The target is an SCP domain-containing protein from Oleaceae.

Target sequence: MGSSYVVFTCLLILFVTNTGLAQNTIQDYLAVHNAARARVGVGPMRWDEKLATDARNYANKIKGRCLFQHSNGPYGENLALGTTMTGHQAVNLWVAERKDYNYRSNSCSRTCGHYTQVVWRKSVLLGCARVRCNNGNWFVICNYGPRGNIVGQRPY

Starting minibinder: QYFLVLWNDEKGGDLDNLKLVPDPKKTTPKEQERRLKIFDELKKKYPKASASEFLKIFEKEIKK

Predicted starting complex, target first:
Amino acid sequence: MGSSYVVFTCLLILFVTNTGLAQNTIQDYLAVHNAARARVGVGPMRWDEKLATDARNYANKIKGRCLFQHSNGPYGENLALGTTMTGHQAVNLWVAERKDYNYRSNSCSRTCGHYTQVVWRKSVLLGCARVRCNNGNWFVICNYGPRGNIVGQRPY
Amino acid sequence: QYFLVLWNDEKGGDLDNLKLVPDPKKTTPKEQERRLKIFDELKKKYPKASASEFLKIFEKEIKK
């Protein structure tokens, strides 16, 4: 599997890579989460098929009316909606809240609950889905297990 | 034109956890500020609305 991939492959990967290409694969969701977690010394998440299946089922349930609301399931849950919303973009929007998180005081200057869930140390399972709503917007949901954002606790 | 994000905690999450993110590639800074101001004012005016009910009100208001 190294055909395009180590030395000769760096040249061939460049022919097919789009730096900054937003994608919607399992690895795209994991890579952005785990980069943010690594930045603050938190262990990586793993993909979980149960969480992903539940995310998909919920997304399919709401895509008709595109109701932007939580599933009220047992997981931590980040949602995103937009006319051009990839999975990669959604996670980047959540991580961008890092600038509003004050680690020392464990507080947010504005809103940072998406970011705190992304970097929540005890949340080790991730499952996401992306669907196009009937109104043309894209809906992204990620489920986190165990849920984070426990009031009064620190993400890390 | 804009993105919406919503997060939960163990008690749930609705309007207080809803955030508008302007798309800088699709709107001017002036329109971004206008929409953020409307968003914040409406959250104060309708603190008990669900996120979906709130968004219907918000969409109507920004089209004025």

All structures and outcomes here come from computed predictions, not measurements.

## Mutant 1

Do the binder mutations Leu4→Phe, Val5→Tyr, Asp9→Asn and Val21→Tyr leave predicted affinity intact?

Result: No, predicted affinity drops, so the starting design remains the parent, the best design so far. In the binder's first strand, Phe4 keeps the backbone hydrogen bond to target Leu81 but loses leucine's packing against target Phe68 and Leu81. Binder Asn9 also loses loop contacts, so the cause may be shared.

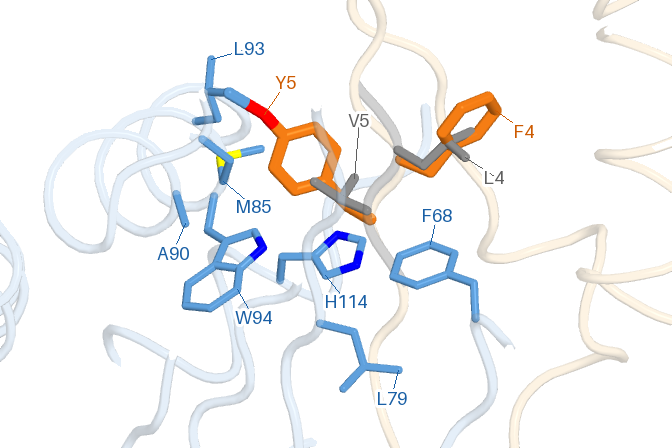
Val5→Tyr and Leu4→Phe (old side chains gray, new orange), with target Phe68, Leu93 and Trp94 in blue. Each close-up shows one of several predicted models, with close polar atoms joined by dashes; the text follows the consensus of the predictions, so the two can differ.

## Mutant 2

Which is predicted to bind more tightly, the Phe3→Pro, Leu6→Thr mutant or the parent?

Result: The parent. Pro3 only grazes target Met85 and Leu93, where the phenylalanine rests. Thr6 gains a hydrogen bond to target His70 but loses contact with target Gln69. The new bond probably cannot offset the lost nonpolar surface.

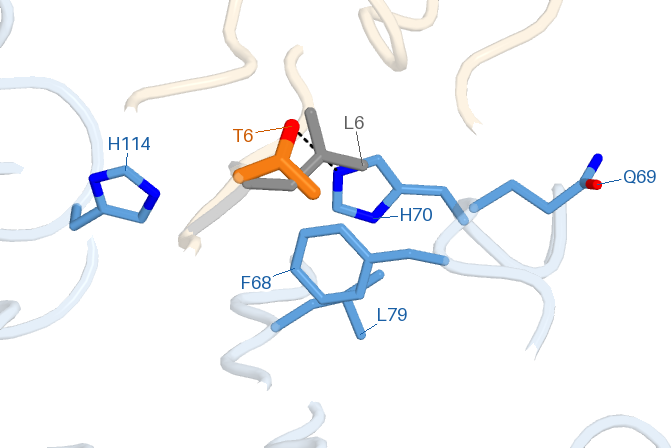
Leu6→Thr, with target Phe68, Gln69 and His70.

## Mutant 3

What happens to predicted affinity when Val5→Thr is introduced?

Result: It rises, and this mutant becomes the parent. Threonine is branched like valine and stays against target Ala80, Leu93, Trp94 and His114. Its hydroxyl adds a hydrogen bond to that histidine, which likely explains the gain.

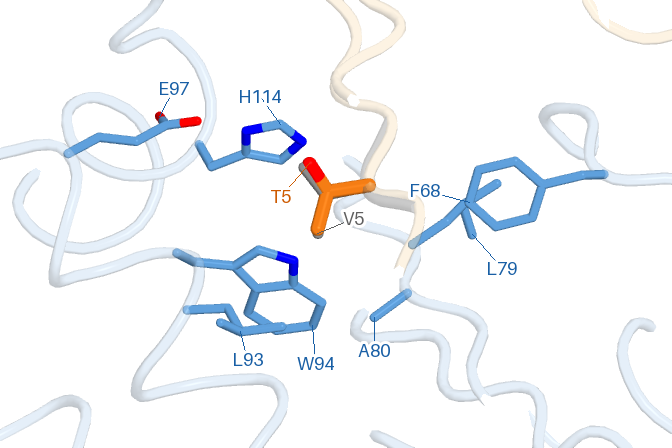
Val5→Thr, with target Ala80, Leu93, Trp94 and His114.

## Mutant 4

True or false: the Asp9→Ile mutant is predicted to bind less tightly than the parent.

Result: True, by a wide margin. Asp9 rests against target Asn149, which isoleucine scarcely reaches, and neighboring binder Asn8 loses contacts with target Tyr75 and Gly76. Despite gains elsewhere, a branched hydrophobic residue may distort this loop.

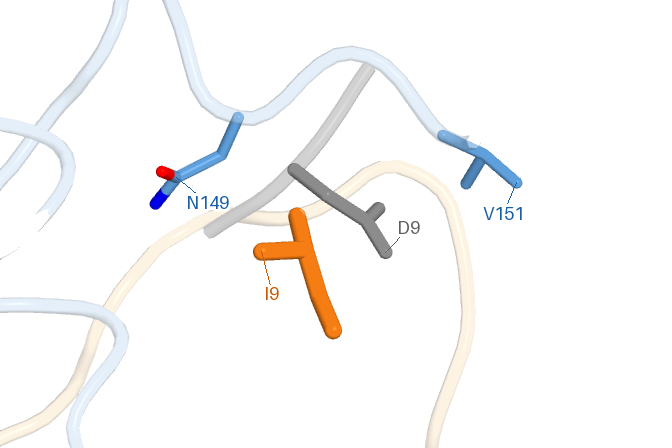
Asp9→Ile, with target Asn149 and Val151.

## Mutant 5

Is the binder improved by Leu4→Arg, Leu6→Phe, Asp9→Ser and Glu10→Tyr?

Result: It appears not; predicted binding worsens sharply. The mutant cannot be placed reliably on the target. Both parent leucines lie against target Phe68, where charge or extra bulk may fit poorly, but no single mutation can be blamed.

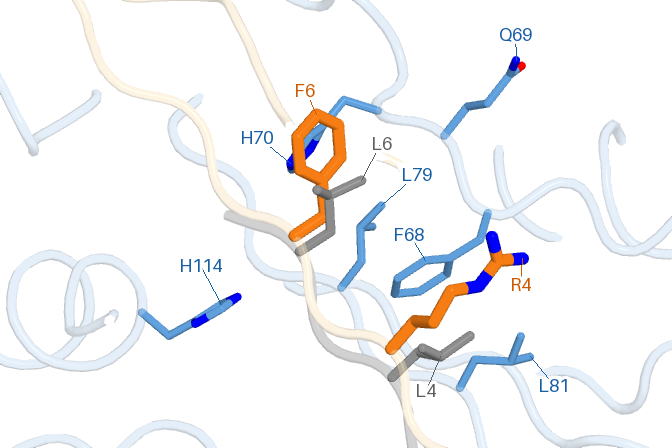
Leu6→Phe and Leu4→Arg, with target Phe68, Leu79 and Leu81.

## Mutant 6

Do Leu4→Val and Ala51→Ser leave predicted affinity unchanged?

Result: No, predicted affinity actually increases, and both mutations carry forward. Valine, which favors strands, preserves the contacts with target Phe68 and Leu81. Ser51, like alanine, only brushes that phenylalanine, while binder Ser52 gains contact with target Leu67. Either mutation could be responsible.

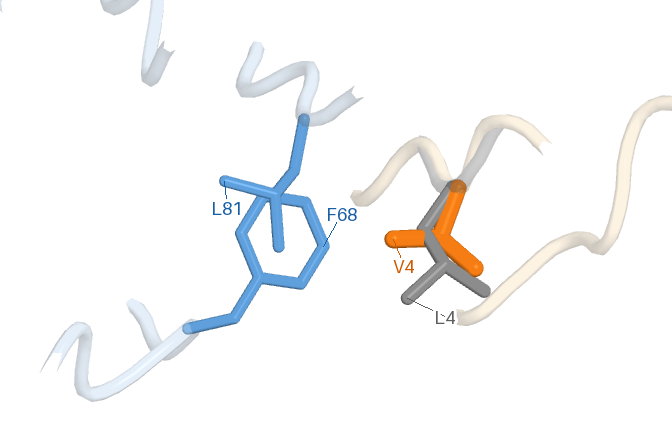
Leu4→Val, with target Phe68 and Leu81.

## Mutant 7

Compare the parent with a mutant carrying Leu6→Met, Asn8→Ser, Asp9→Leu and Leu55→Asp: which has tighter predicted binding?

Result: The parent, by far. No dependable complex emerges for the mutant. Shortening Asn8 may break hydrogen bonds to the backbone of target Tyr75 and Glu77, while Asp55 puts a charge where leucine meets target Phe68.

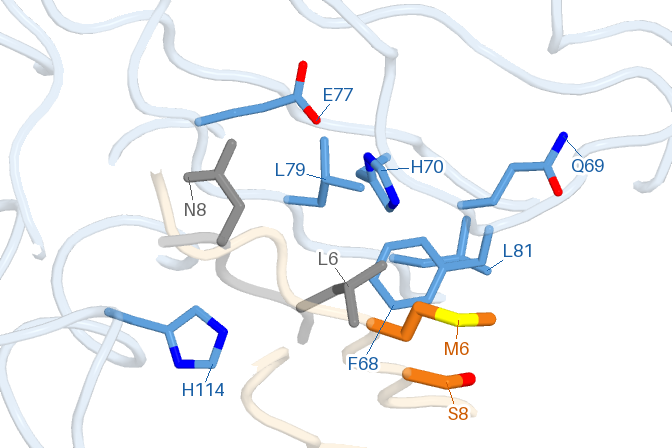
Leu6→Met and Asn8→Ser, with target Phe68, His70 and Glu77.

## Mutant 8

What happens to predicted affinity with Phe3→Leu and Ser51→Gln?

Result: It falls steeply, and the binder's position becomes uncertain. Leucine may fail to replace the aromatic ring against target Gly82, Met85 and Leu93, or the longer glutamine may crowd target Phe68.

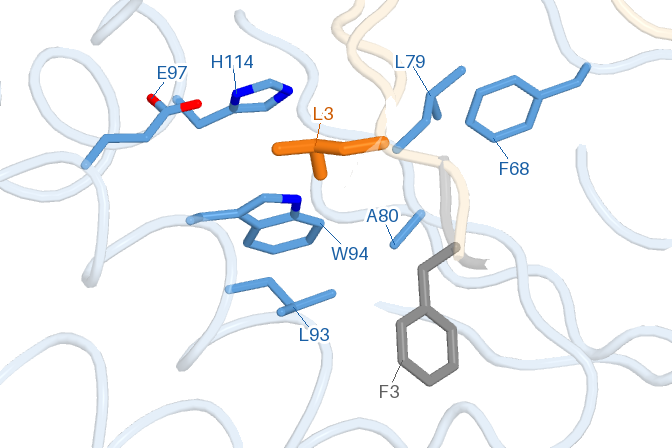
Phe3→Leu, overlaid on the parent's pose, with target Ala80, Leu93 and Trp94.

## Mutant 9

True or false: Glu10→Ser weakens predicted binding.

Result: False; predicted binding is roughly equal, and the parent stays. Ser10 adds a backbone hydrogen bond with target Asn149 but gives up packing against target Val151, which binder Lys11 takes over. These changes may cancel out.

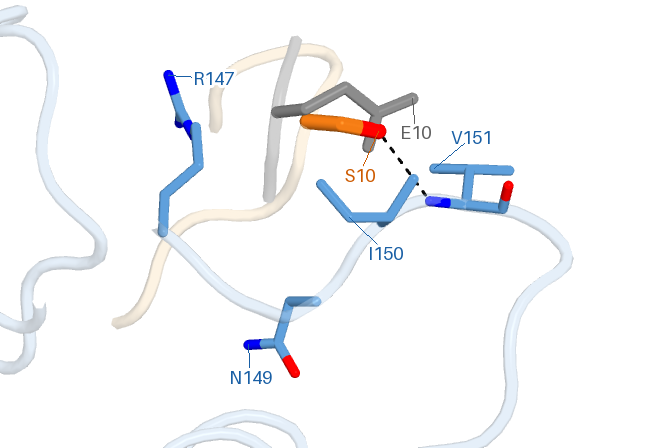
Glu10→Ser, with target Asn149, Ile150 and Val151.

## Mutant 10

Is the binder improved by Trp7→Tyr, Glu10→Ser, Arg35→Phe and Ser52→Asp?

Result: It appears so; predicted binding strengthens, and all four enter the parent. Tyr7 trades a hydrogen bond to target Thr111 for packing, and Asp52 does likewise at target Gln69. Ser10 repeats the contacts that bring no clear gain alone, and Phe35 makes no lasting contact with the target. The contacts leave the improvement unexplained.

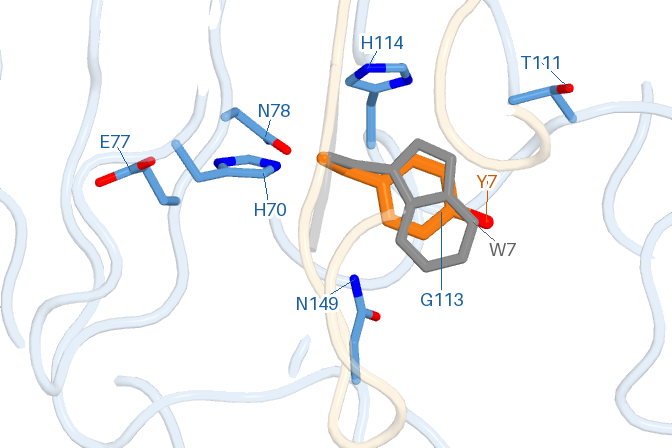
Trp7→Tyr, with target Thr111, Gly113 and His114.

## Mutant 11

Do Asp9→Gln and Ser10→Ala leave predicted affinity intact?

Result: No, predicted affinity drops sharply. The parent's loop lies along target Asn149, Ile150 and Val151, with hydrogen bonds from Ser10. Both replacements merely skim this stretch, suggesting that the loop loses its anchor.

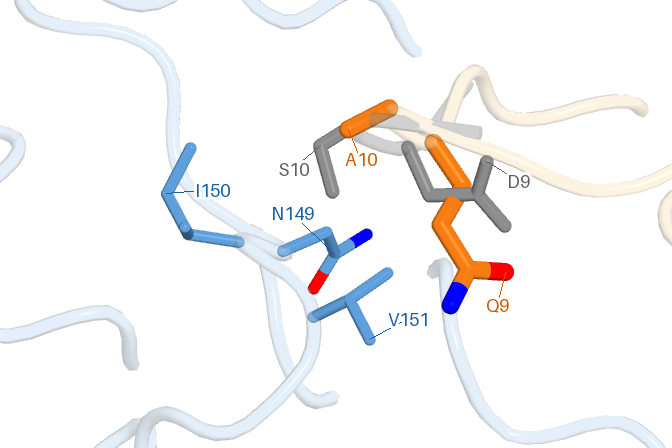
Ser10→Ala and Asp9→Gln, with target Asn149, Ile150 and Val151.

## Mutant 12

Which is predicted to bind more tightly, the Tyr7→Lys, Asn8→Leu mutant or the parent?

Result: The parent, by a large margin. The mutant has no convincing bound arrangement. Lysine lacks the ring that lies against target Gly113 and His114, and leucine's side chain cannot hydrogen-bond to the target backbone as asparagine's does. Either loss could matter.

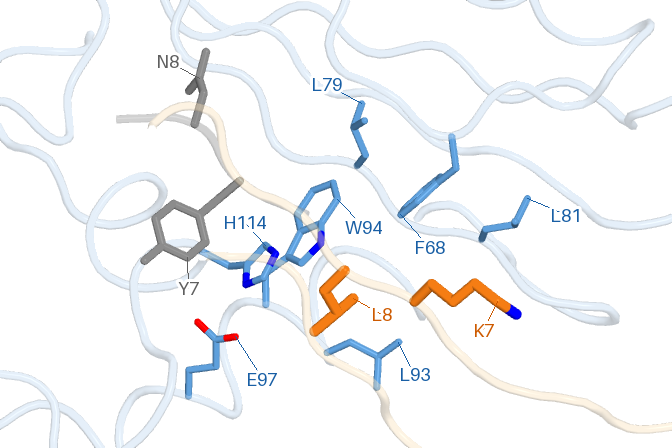
Asn8→Leu and Tyr7→Lys, overlaid on the parent's pose, with target Phe68, Leu79 and His114.

## Mutant 13

What happens to predicted affinity with Tyr7→Phe and Asp16→Thr?

Result: It holds steady, and the parent is kept. Phe7 retains tyrosine's contacts with target Thr111, Gly113 and His114, so the hydroxyl seems dispensable. Binder residue 16 stays at the fringe of the interface.

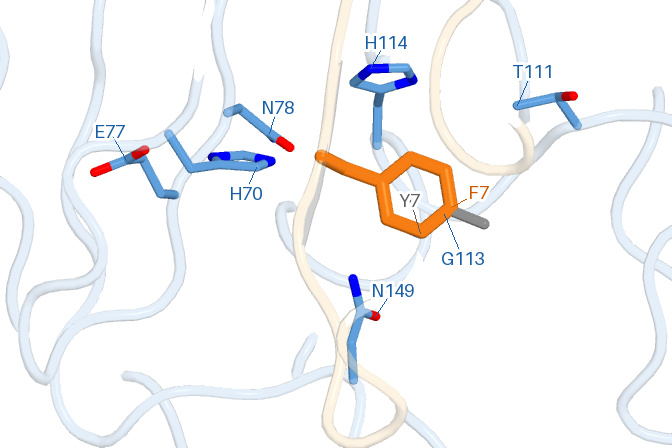
Tyr7→Phe, with target Thr111, Gly113 and His114.

## Mutant 14

True or false: Thr5→Ser, Asn8→Asp, Asp52→Ser and Leu55→Lys together weaken predicted binding.

Result: True, and greatly. Ser5 keeps the hydrogen bond to target His114 but, lacking threonine's methyl, loses target Leu93 and Trp94. Ser52 loosens its contacts, and Lys55 shifts from target Phe68 to Leu81. Lost packing probably outweighs Asp8's new salt bridge with target Arg147.

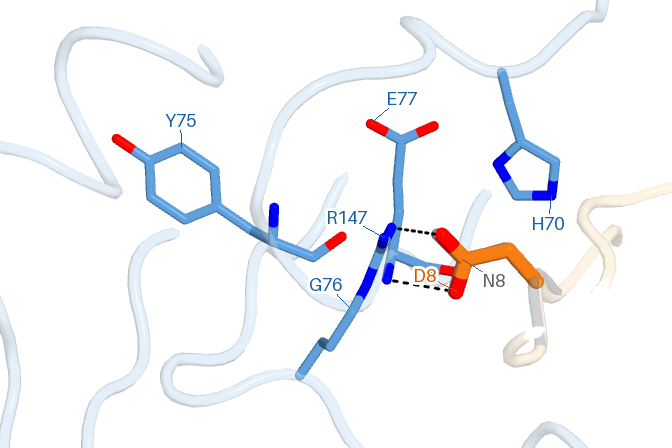
Asn8→Asp, with target Tyr75, Glu77 and Arg147.

## Mutant 15

Is the binder improved by Leu6→Pro?

Result: It appears not; predicted binding is far worse, with no reliable placement. Leu6 pairs its backbone with target Leu79 and nestles against target Phe68, Gln69 and His70. Proline has no amide hydrogen to donate and likely disrupts this strand pairing.

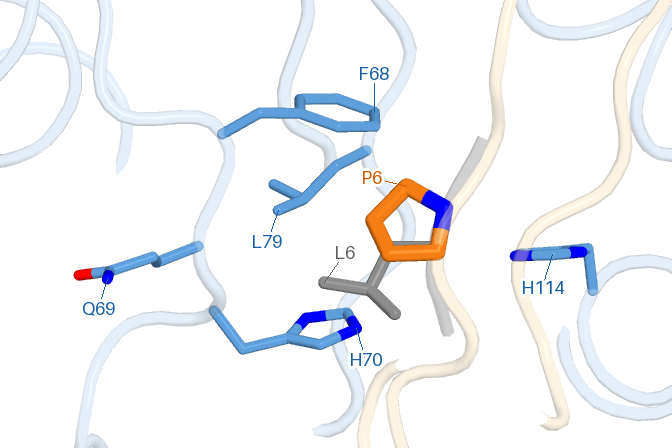
Leu6→Pro, with target Phe68, His70 and Leu79.

## Mutant 16

Do Phe3→Leu, Lys26→Pro, Asp52→Ser and Leu55→Tyr leave predicted affinity intact?

Result: No, predicted affinity plunges, and the new contacts cannot be assigned. In the parent, Phe3, Asp52 and Leu55 touch target Met85, Leu67 and Phe68, respectively, so several patches may be disturbed. Both mutants containing Phe3→Leu fare badly, though neither isolates it.

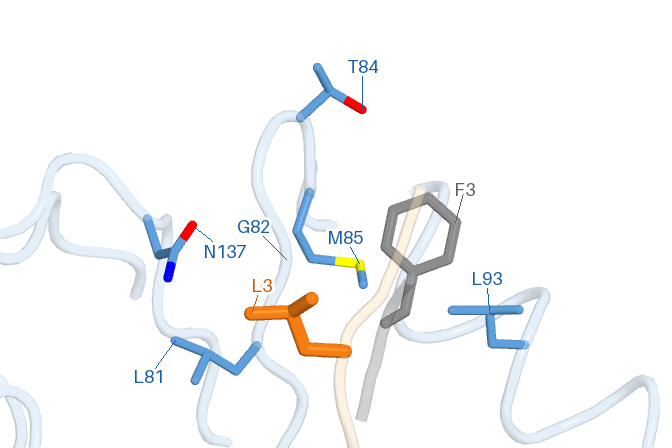
Phe3→Leu, with target Gly82, Met85 and Leu93.

## What the predictions favor

Mutant 10 is the best design, with far better predicted binding than the start. It carries Leu4→Val, Val5→Thr, Trp7→Tyr, Glu10→Ser, Arg35→Phe, Ala51→Ser and Ser52→Asp.

Final sequence: QYFVTLYNDSKGGDLDNLKLVPDPKKTTPKEQERFLKIFDELKKKYPKASSDEFLKIFEKEIKK

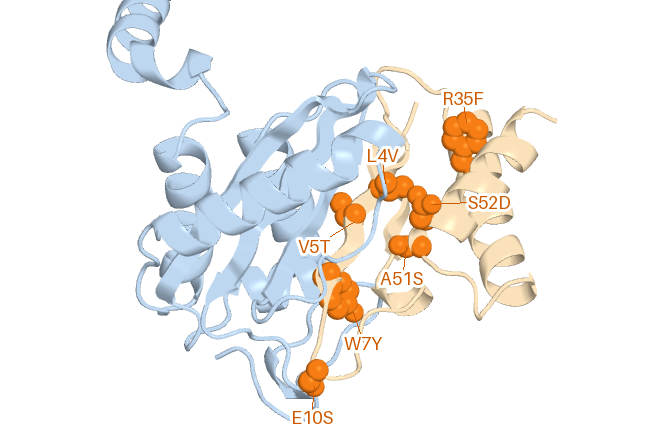
The final complex, with the target pale blue, the binder pale orange and side chains that differ from the start as orange spheres.

The predictions favor a binder strand, residues 3 to 8, that pairs with the backbone of target Glu77, Leu79 and Leu81. Along it, they favor phenylalanine at 3, aliphatic residues at 4 and 6 against target Phe68, an aromatic ring at 7 and a hydrogen-bonding asparagine at 8. Threonine at 5, the only gain isolated to one mutation, combines nonpolar packing with a hydrogen bond to target His114.

Beyond the strand, the better designs keep Asp9 beside target Asn149, serine or glutamate at 10, and Leu55 against target Phe68. The clearest things to avoid are proline at 6 and isoleucine at 9. Combined mutations also caution against shrinking Phe3, replacing Asn8 or putting a charge at binder position 4 or 55.